Biochemist: The target is a chitin-binding type-3 domain-containing protein from Pseudomonadota: MNLEELIAKTCVIGVSYFDTNGELMKQTQFAGQVLKVDAELGITVQLRHTDTSVQQADFIVPPNLDAWFKAPPGHYKHAPSGVDMENPDYLVTWNVYRTQENKPEGQHEWWEWVPNTERPQVGQDAGAG

The starting design is an 86-residue minibinder: LSLEELVYEAMKSSLAPDFKIEHEKIGNYLIFRAVAGDGYVDVIIEEVGGKYDLRFYAKARDDEEFGYMQALQYHIDRLLKRAEKQ

Where do they meet?

Structural biologist: The binder's helix 2 lies across target strands bearing Y17, F59, I60, W111 and W113. Its strand 4 runs beside the target's H108 loop, while helix 1 and the following loop reach the target's D58 and Q55. Every structure and shift in binding here is computed, not measured.

Biochemist: In strand 4, the binder's Y57 touches target N102 and hydrogen-bonds to the Q107 backbone. How would you characterise Y to S at position 57?

Structural biologist: Predicted binding is essentially unchanged, so the parent sequence stays. Serine makes no lasting contact, suggesting that the tyrosine's interactions are dispensable.

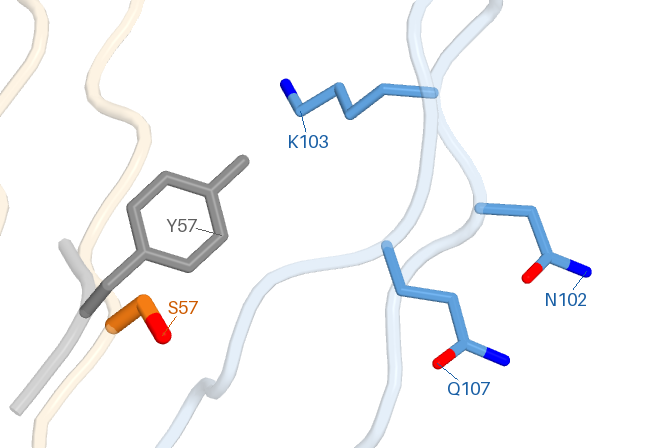
Y to S at position 57, with the old side chain gray, the new one orange, and target N102, K103 and Q107 blue. Only one of the repeated predictions is pictured each time, with dashes for its possible hydrogen bonds; the text goes by what most predictions agree on, which may be fewer bonds.

Biochemist: F66 in helix 2 rests against target Y17, K26 and W111. Explain what F to Y at position 66 does.

Structural biologist: It impairs predicted binding and is dropped. The ring keeps Y17 and K26 but loses W111, and the binder's Q73 loses its contacts with target W110 and W111. The added hydroxyl may fit poorly and shift the helix.

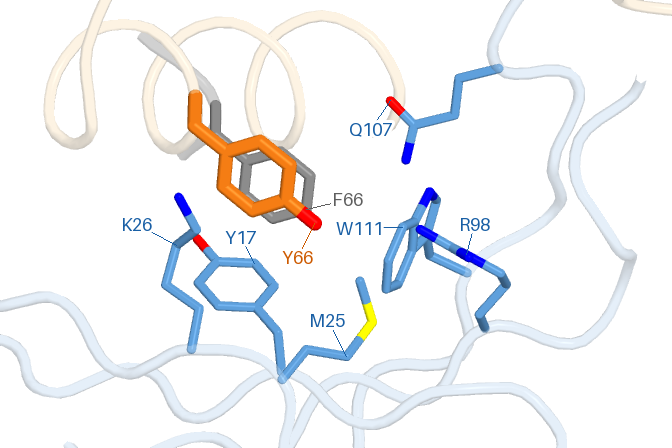
F to Y at position 66, with target Y17, K26 and W111.

Biochemist: A71 in helix 2 touches target F59 and W113. True or false: A to S at position 71 would favor binding.

Structural biologist: True, by a large predicted margin, and this mutant becomes the parent sequence. Serine keeps both contacts and hydrogen-bonds to the target's I60 backbone. It probably satisfies a sheltered polar group while adding little bulk.

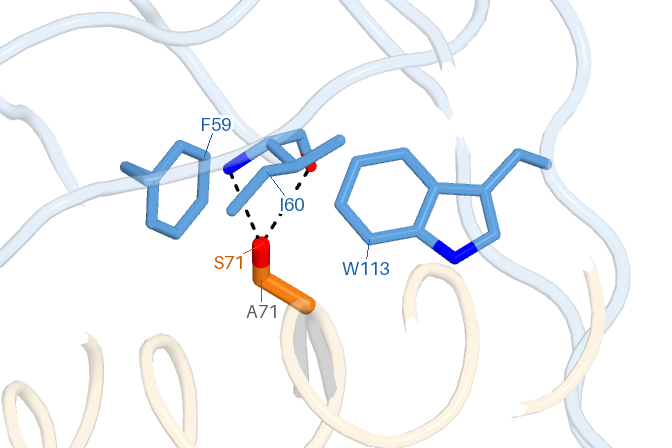
A to S at position 71, with target F59, I60 and W113.

Biochemist: Y68 in helix 2 now meets target F30, L47 and A57. Does Y to L at position 68 retain, exceed or fall short of the parent sequence's binding?

Structural biologist: It exceeds it in the predictions and is carried forward. Leucine keeps L47 and A57 and trades F30 for target F59. A smaller, wholly nonpolar side chain seems to settle better into this hydrophobic patch.

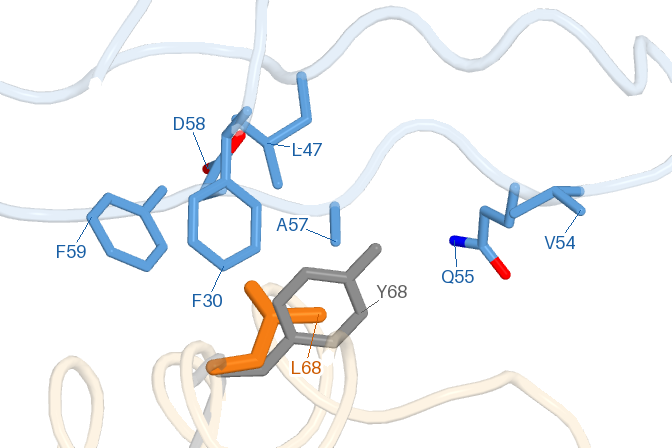
Y to L at position 68, with target F30, L47, A57 and F59.

Biochemist: F56 in strand 4 shares a backbone hydrogen bond with target E109. Would F to Q at position 56 hurt the binder's grip?

Structural biologist: No, binding is expected to hold steady, and F56 stays. Glutamine only grazes target H108 and E109, so close contact here appears unnecessary.

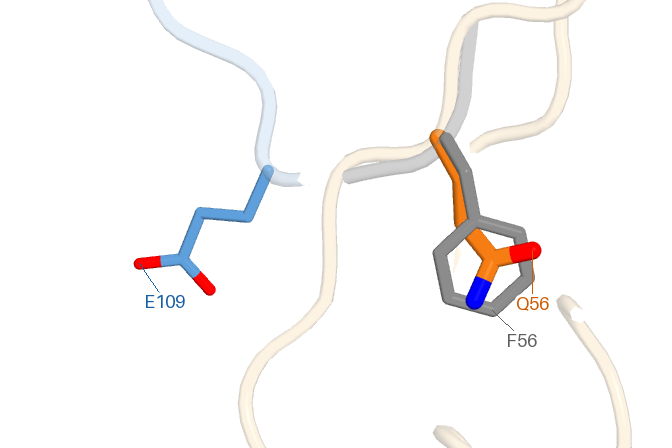
F to Q at position 56, with target E109.

Biochemist: R78 in helix 2 leans on target L41 and hydrogen-bonds to the E40 backbone. Characterise R to N at position 78.

Structural biologist: Modelled binding is unchanged, and the replacement is set aside. Asparagine still touches L41 and bonds to that residue's backbone instead, perhaps an even exchange.

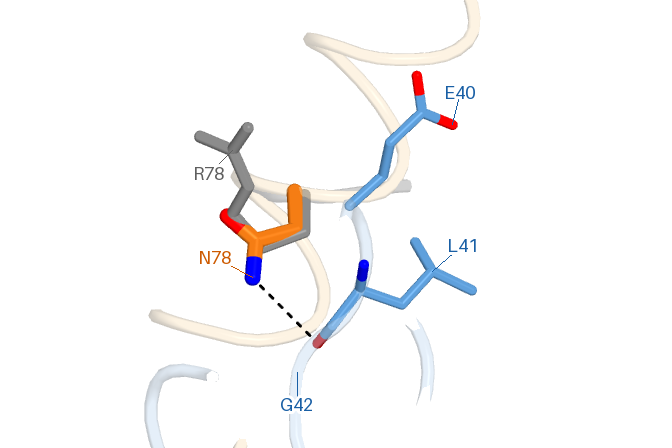
R to N at position 78, with target E40, L41 and G42.

Biochemist: What does R to M at position 78 do, given that same arginine's contacts with target E40 and L41?

Structural biologist: It leaves predicted binding unchanged, so arginine remains. Methionine keeps the L41 contact without a hydrogen bond, suggesting that the bond matters little. Elsewhere, the binder's D53 comes near the like-charged target E105.

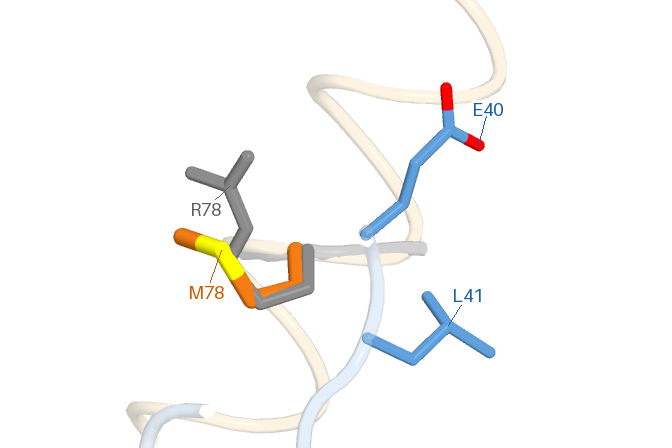
R to M at position 78, with target E40 and L41.

Biochemist: The binder's Y57 now lies against target Q107 and H108. True or false: Y to F at position 57 would favor binding.

Structural biologist: False; computed binding is unaffected, and tyrosine stays. Phenylalanine touches both residues and target G106. Together with the serine mutant, this suggests that neither hydroxyl nor ring is essential.

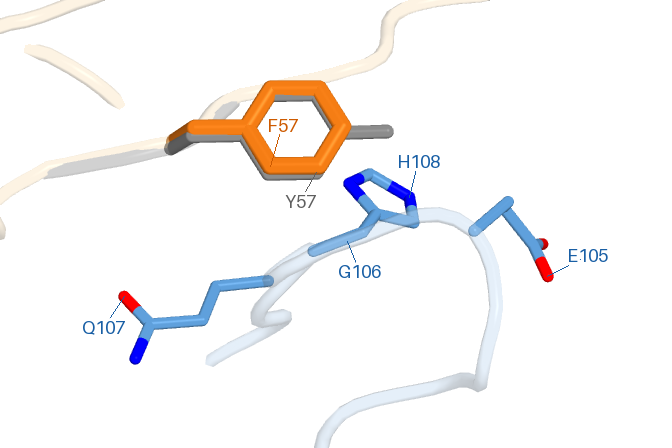
Y to F at position 57, with target G106, Q107 and H108.

Biochemist: R82, late in helix 2, contacts target L41. How does R to M at position 82 compare with the parent sequence?

Structural biologist: It retains the predicted binding and is not adopted. Methionine touches target E40 and L41, and the binder's Y74 and H75 gain contact with L41 as its L79 lets go. These shifts may cancel out.

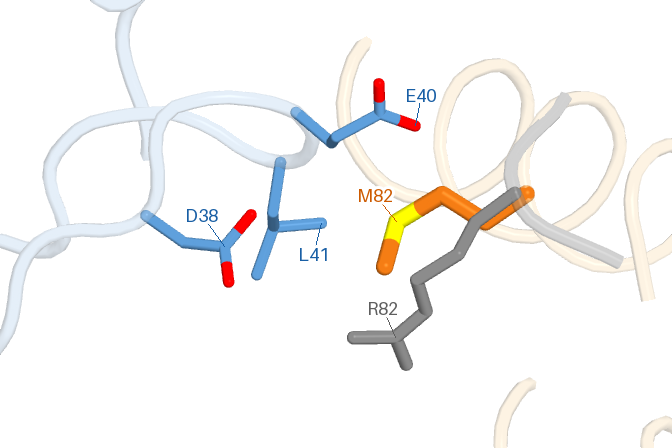
R to M at position 82, with target D38, E40 and L41.

Biochemist: Q70 in helix 2 sits against target Y17 and W111 and hydrogen-bonds to E109. Would Q to V at position 70 weaken the grip?

Structural biologist: No, it is predicted to improve it, and valine enters the parent sequence. It keeps both aromatic neighbors and adds target W113. The E109 bond goes, as do the binder's S71 contact with W113 and its Q73 bond to the E109 backbone. A compact hydrophobic group among these rings probably outweighs those losses.

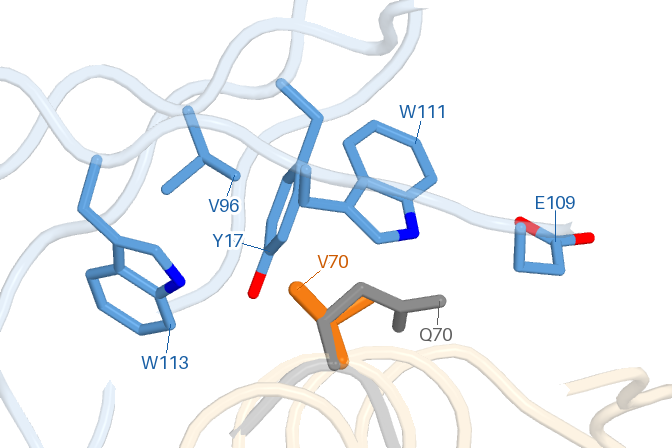
Q to V at position 70, with target Y17, E109, W111 and W113.

Biochemist: D77 in helix 2 touches target W110. What is the outcome of D to K at position 77?

Structural biologist: Unchanged binding is predicted, so aspartate stays. Lysine keeps W110 and bonds to the target's W111 backbone, while the binder's Q73 gains bonds to the target backbone at E109 and W111. The contacts don't explain the lack of benefit.

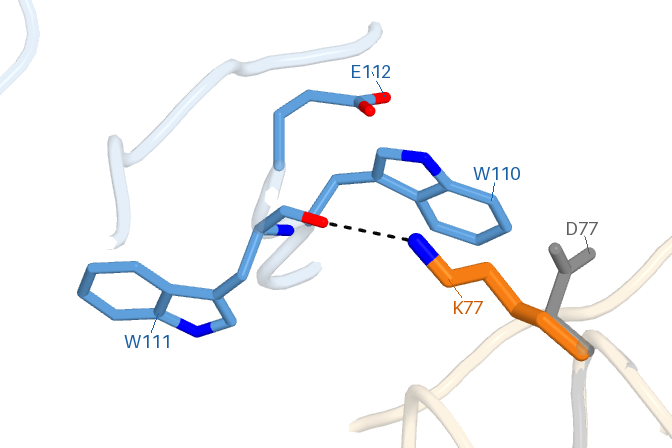
D to K at position 77, with target W110, W111 and E112.

Biochemist: The binder's loop residue P17 rests on target Q55. Explain the effect of P to S at position 17.

Structural biologist: It leaves modelled binding as it is, and proline remains. The backbones of the binder's S17 and L15 hydrogen-bond to Q55, but such bonds may merely replace ones with water.

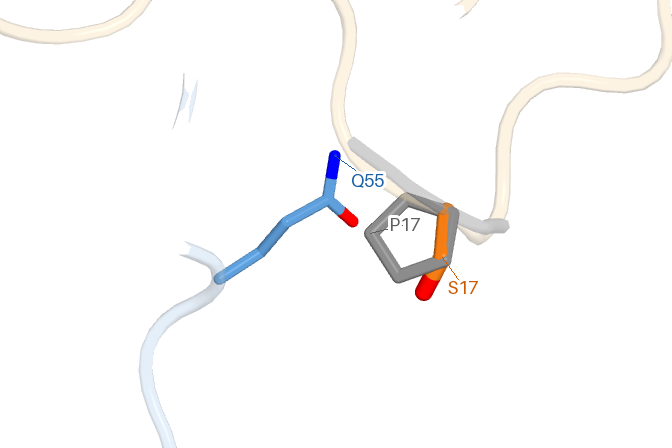
P to S at position 17, with target Q55.

Biochemist: D53 in strand 4 just brushes target K103. True or false: D to F at position 53 would help binding.

Structural biologist: False; predicted binding is unaffected, and the parent sequence stands. Phenylalanine finds no stable partner, probably being too peripheral. The binder's Y57 and Q73 gain contacts with target Q107 and W111 respectively, to no evident effect.

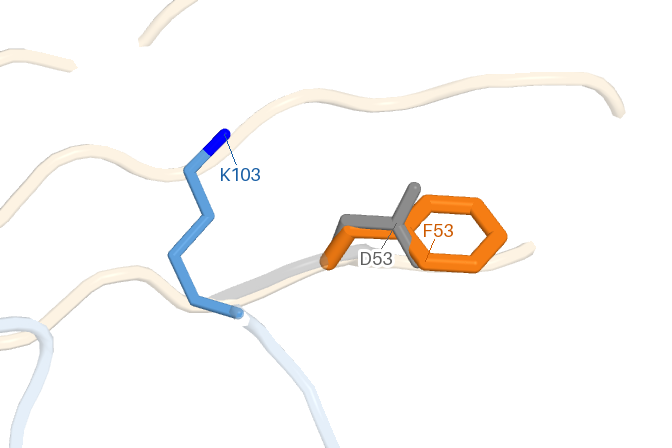
D to F at position 53, with target K103.

Biochemist: The binder's S71 touches target F59 and bonds to the I60 backbone. Does S to I at position 71 match, exceed or fall short of the parent sequence?

Structural biologist: It falls far short in predicted binding, so serine stays. Isoleucine reaches target F30, F59 and W113 but cannot make the hydrogen bond. The binder's S13 and S14 contacts with target D58 also change, and its R82 leaves target L41. The missing hydroxyl and extra bulk probably both cost, despite the added hydrophobic contact.

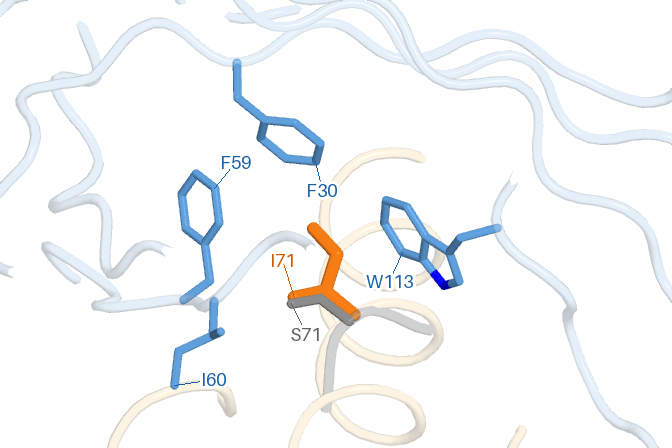
S to I at position 71, with target F30, F59, I60 and W113.

Biochemist: L54 in strand 4 lies against target W110. Would L to A at position 54 loosen the grip?

Structural biologist: No, the predicted grip holds, and leucine is kept. Alanine only skims target H108, so leucine's contact with W110 seems to contribute little.

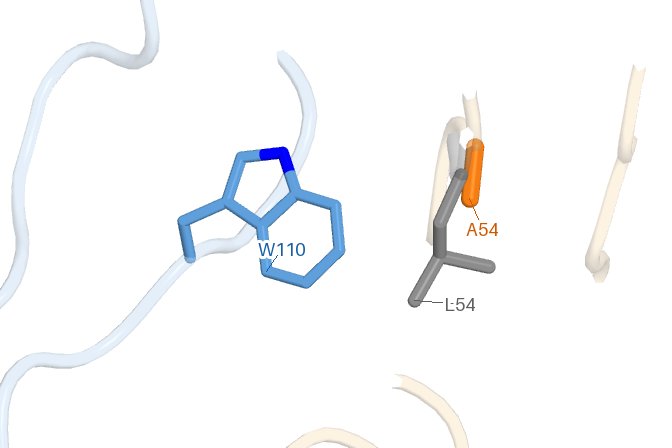
L to A at position 54, with target W110.

Biochemist: E64, early in helix 2, meets target F30. Characterise E to D at position 64.

Structural biologist: Computed binding is about the same, and glutamate stays. Aspartate keeps F30 and adds target V54 and S81, so either acid apparently fits.

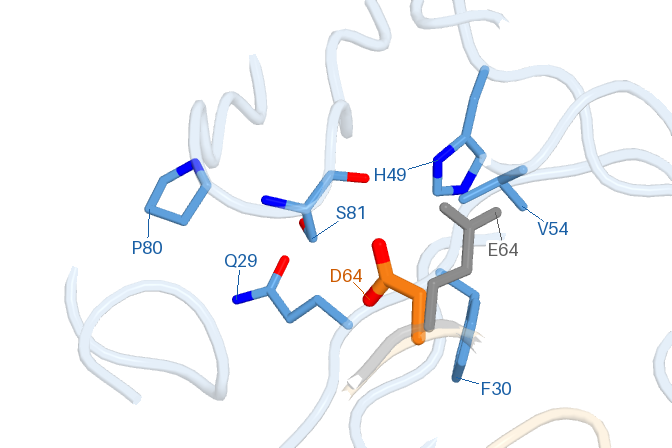
E to D at position 64, with target F30, V54 and S81.

Biochemist: A16 in the binder's loop makes glancing contact with target Q55. What does A to L at position 16 do?

Structural biologist: It leaves expected binding unchanged and is not kept. Leucine has no steady partner, so its bulk probably goes unused. Elsewhere, the binder's Y57, E64 and R82 gain contacts, while its L68 loses target F59.

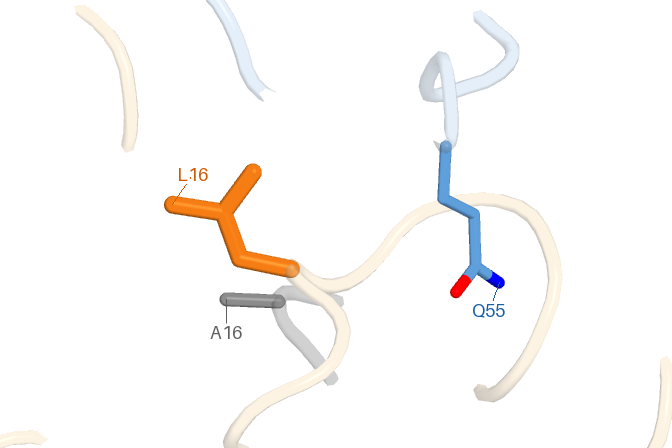
A to L at position 16, with target Q55.

Biochemist: The binder's D77 still touches target W110. True or false: D to S at position 77 would favor binding.

Structural biologist: False; no real change is predicted, and aspartate remains. Serine also touches W110. With acidic, basic and neutral residues faring alike, charge seems unimportant here.

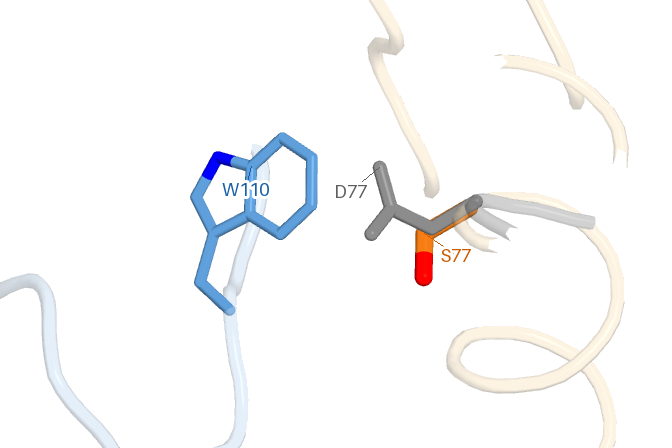
D to S at position 77, with target W110.

Biochemist: Which design comes out best overall?

Structural biologist: The mutant combining A to S at position 71, Y to L at position 68 and Q to V at position 70. It is predicted to bind far better than the start, with a confidently modelled interface: LSLEELVYEAMKSSLAPDFKIEHEKIGNYLIFRAVAGDGYVDVIIEEVGGKYDLRFYAKARDDEEFGLMVSLQYHIDRLLKRAEKQ

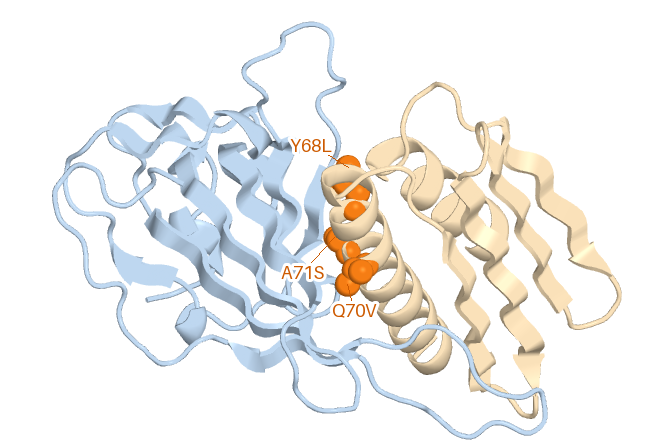
The final complex, with the target pale blue, the binder pale orange and side chains differing from the start as orange spheres.

Biochemist: So what does this target want from a binder?

Structural biologist: The predictions favor a close fit between helix 2 and the target's aromatic strands. Above all, they favor serine at binder position 71, small and able to bond to the target's I60 backbone. They prefer leucine at 68, against target L47, A57 and F59; valine at 70, among target Y17, W111 and W113; and phenylalanine at 66, beside target Y17, K26 and W111.

The binder's Y74 and H75 also line the interface, and its D63 and K85 form salt bridges with target K26 and E40, though no mutant tests them. The replacements tried in strand 4, the loop, and positions 64, 77, 78 and 82 make little predicted difference. What the predictions disfavor is a bulky nonpolar residue such as isoleucine at 71, tyrosine at 66 or 68, and polar glutamine at 70.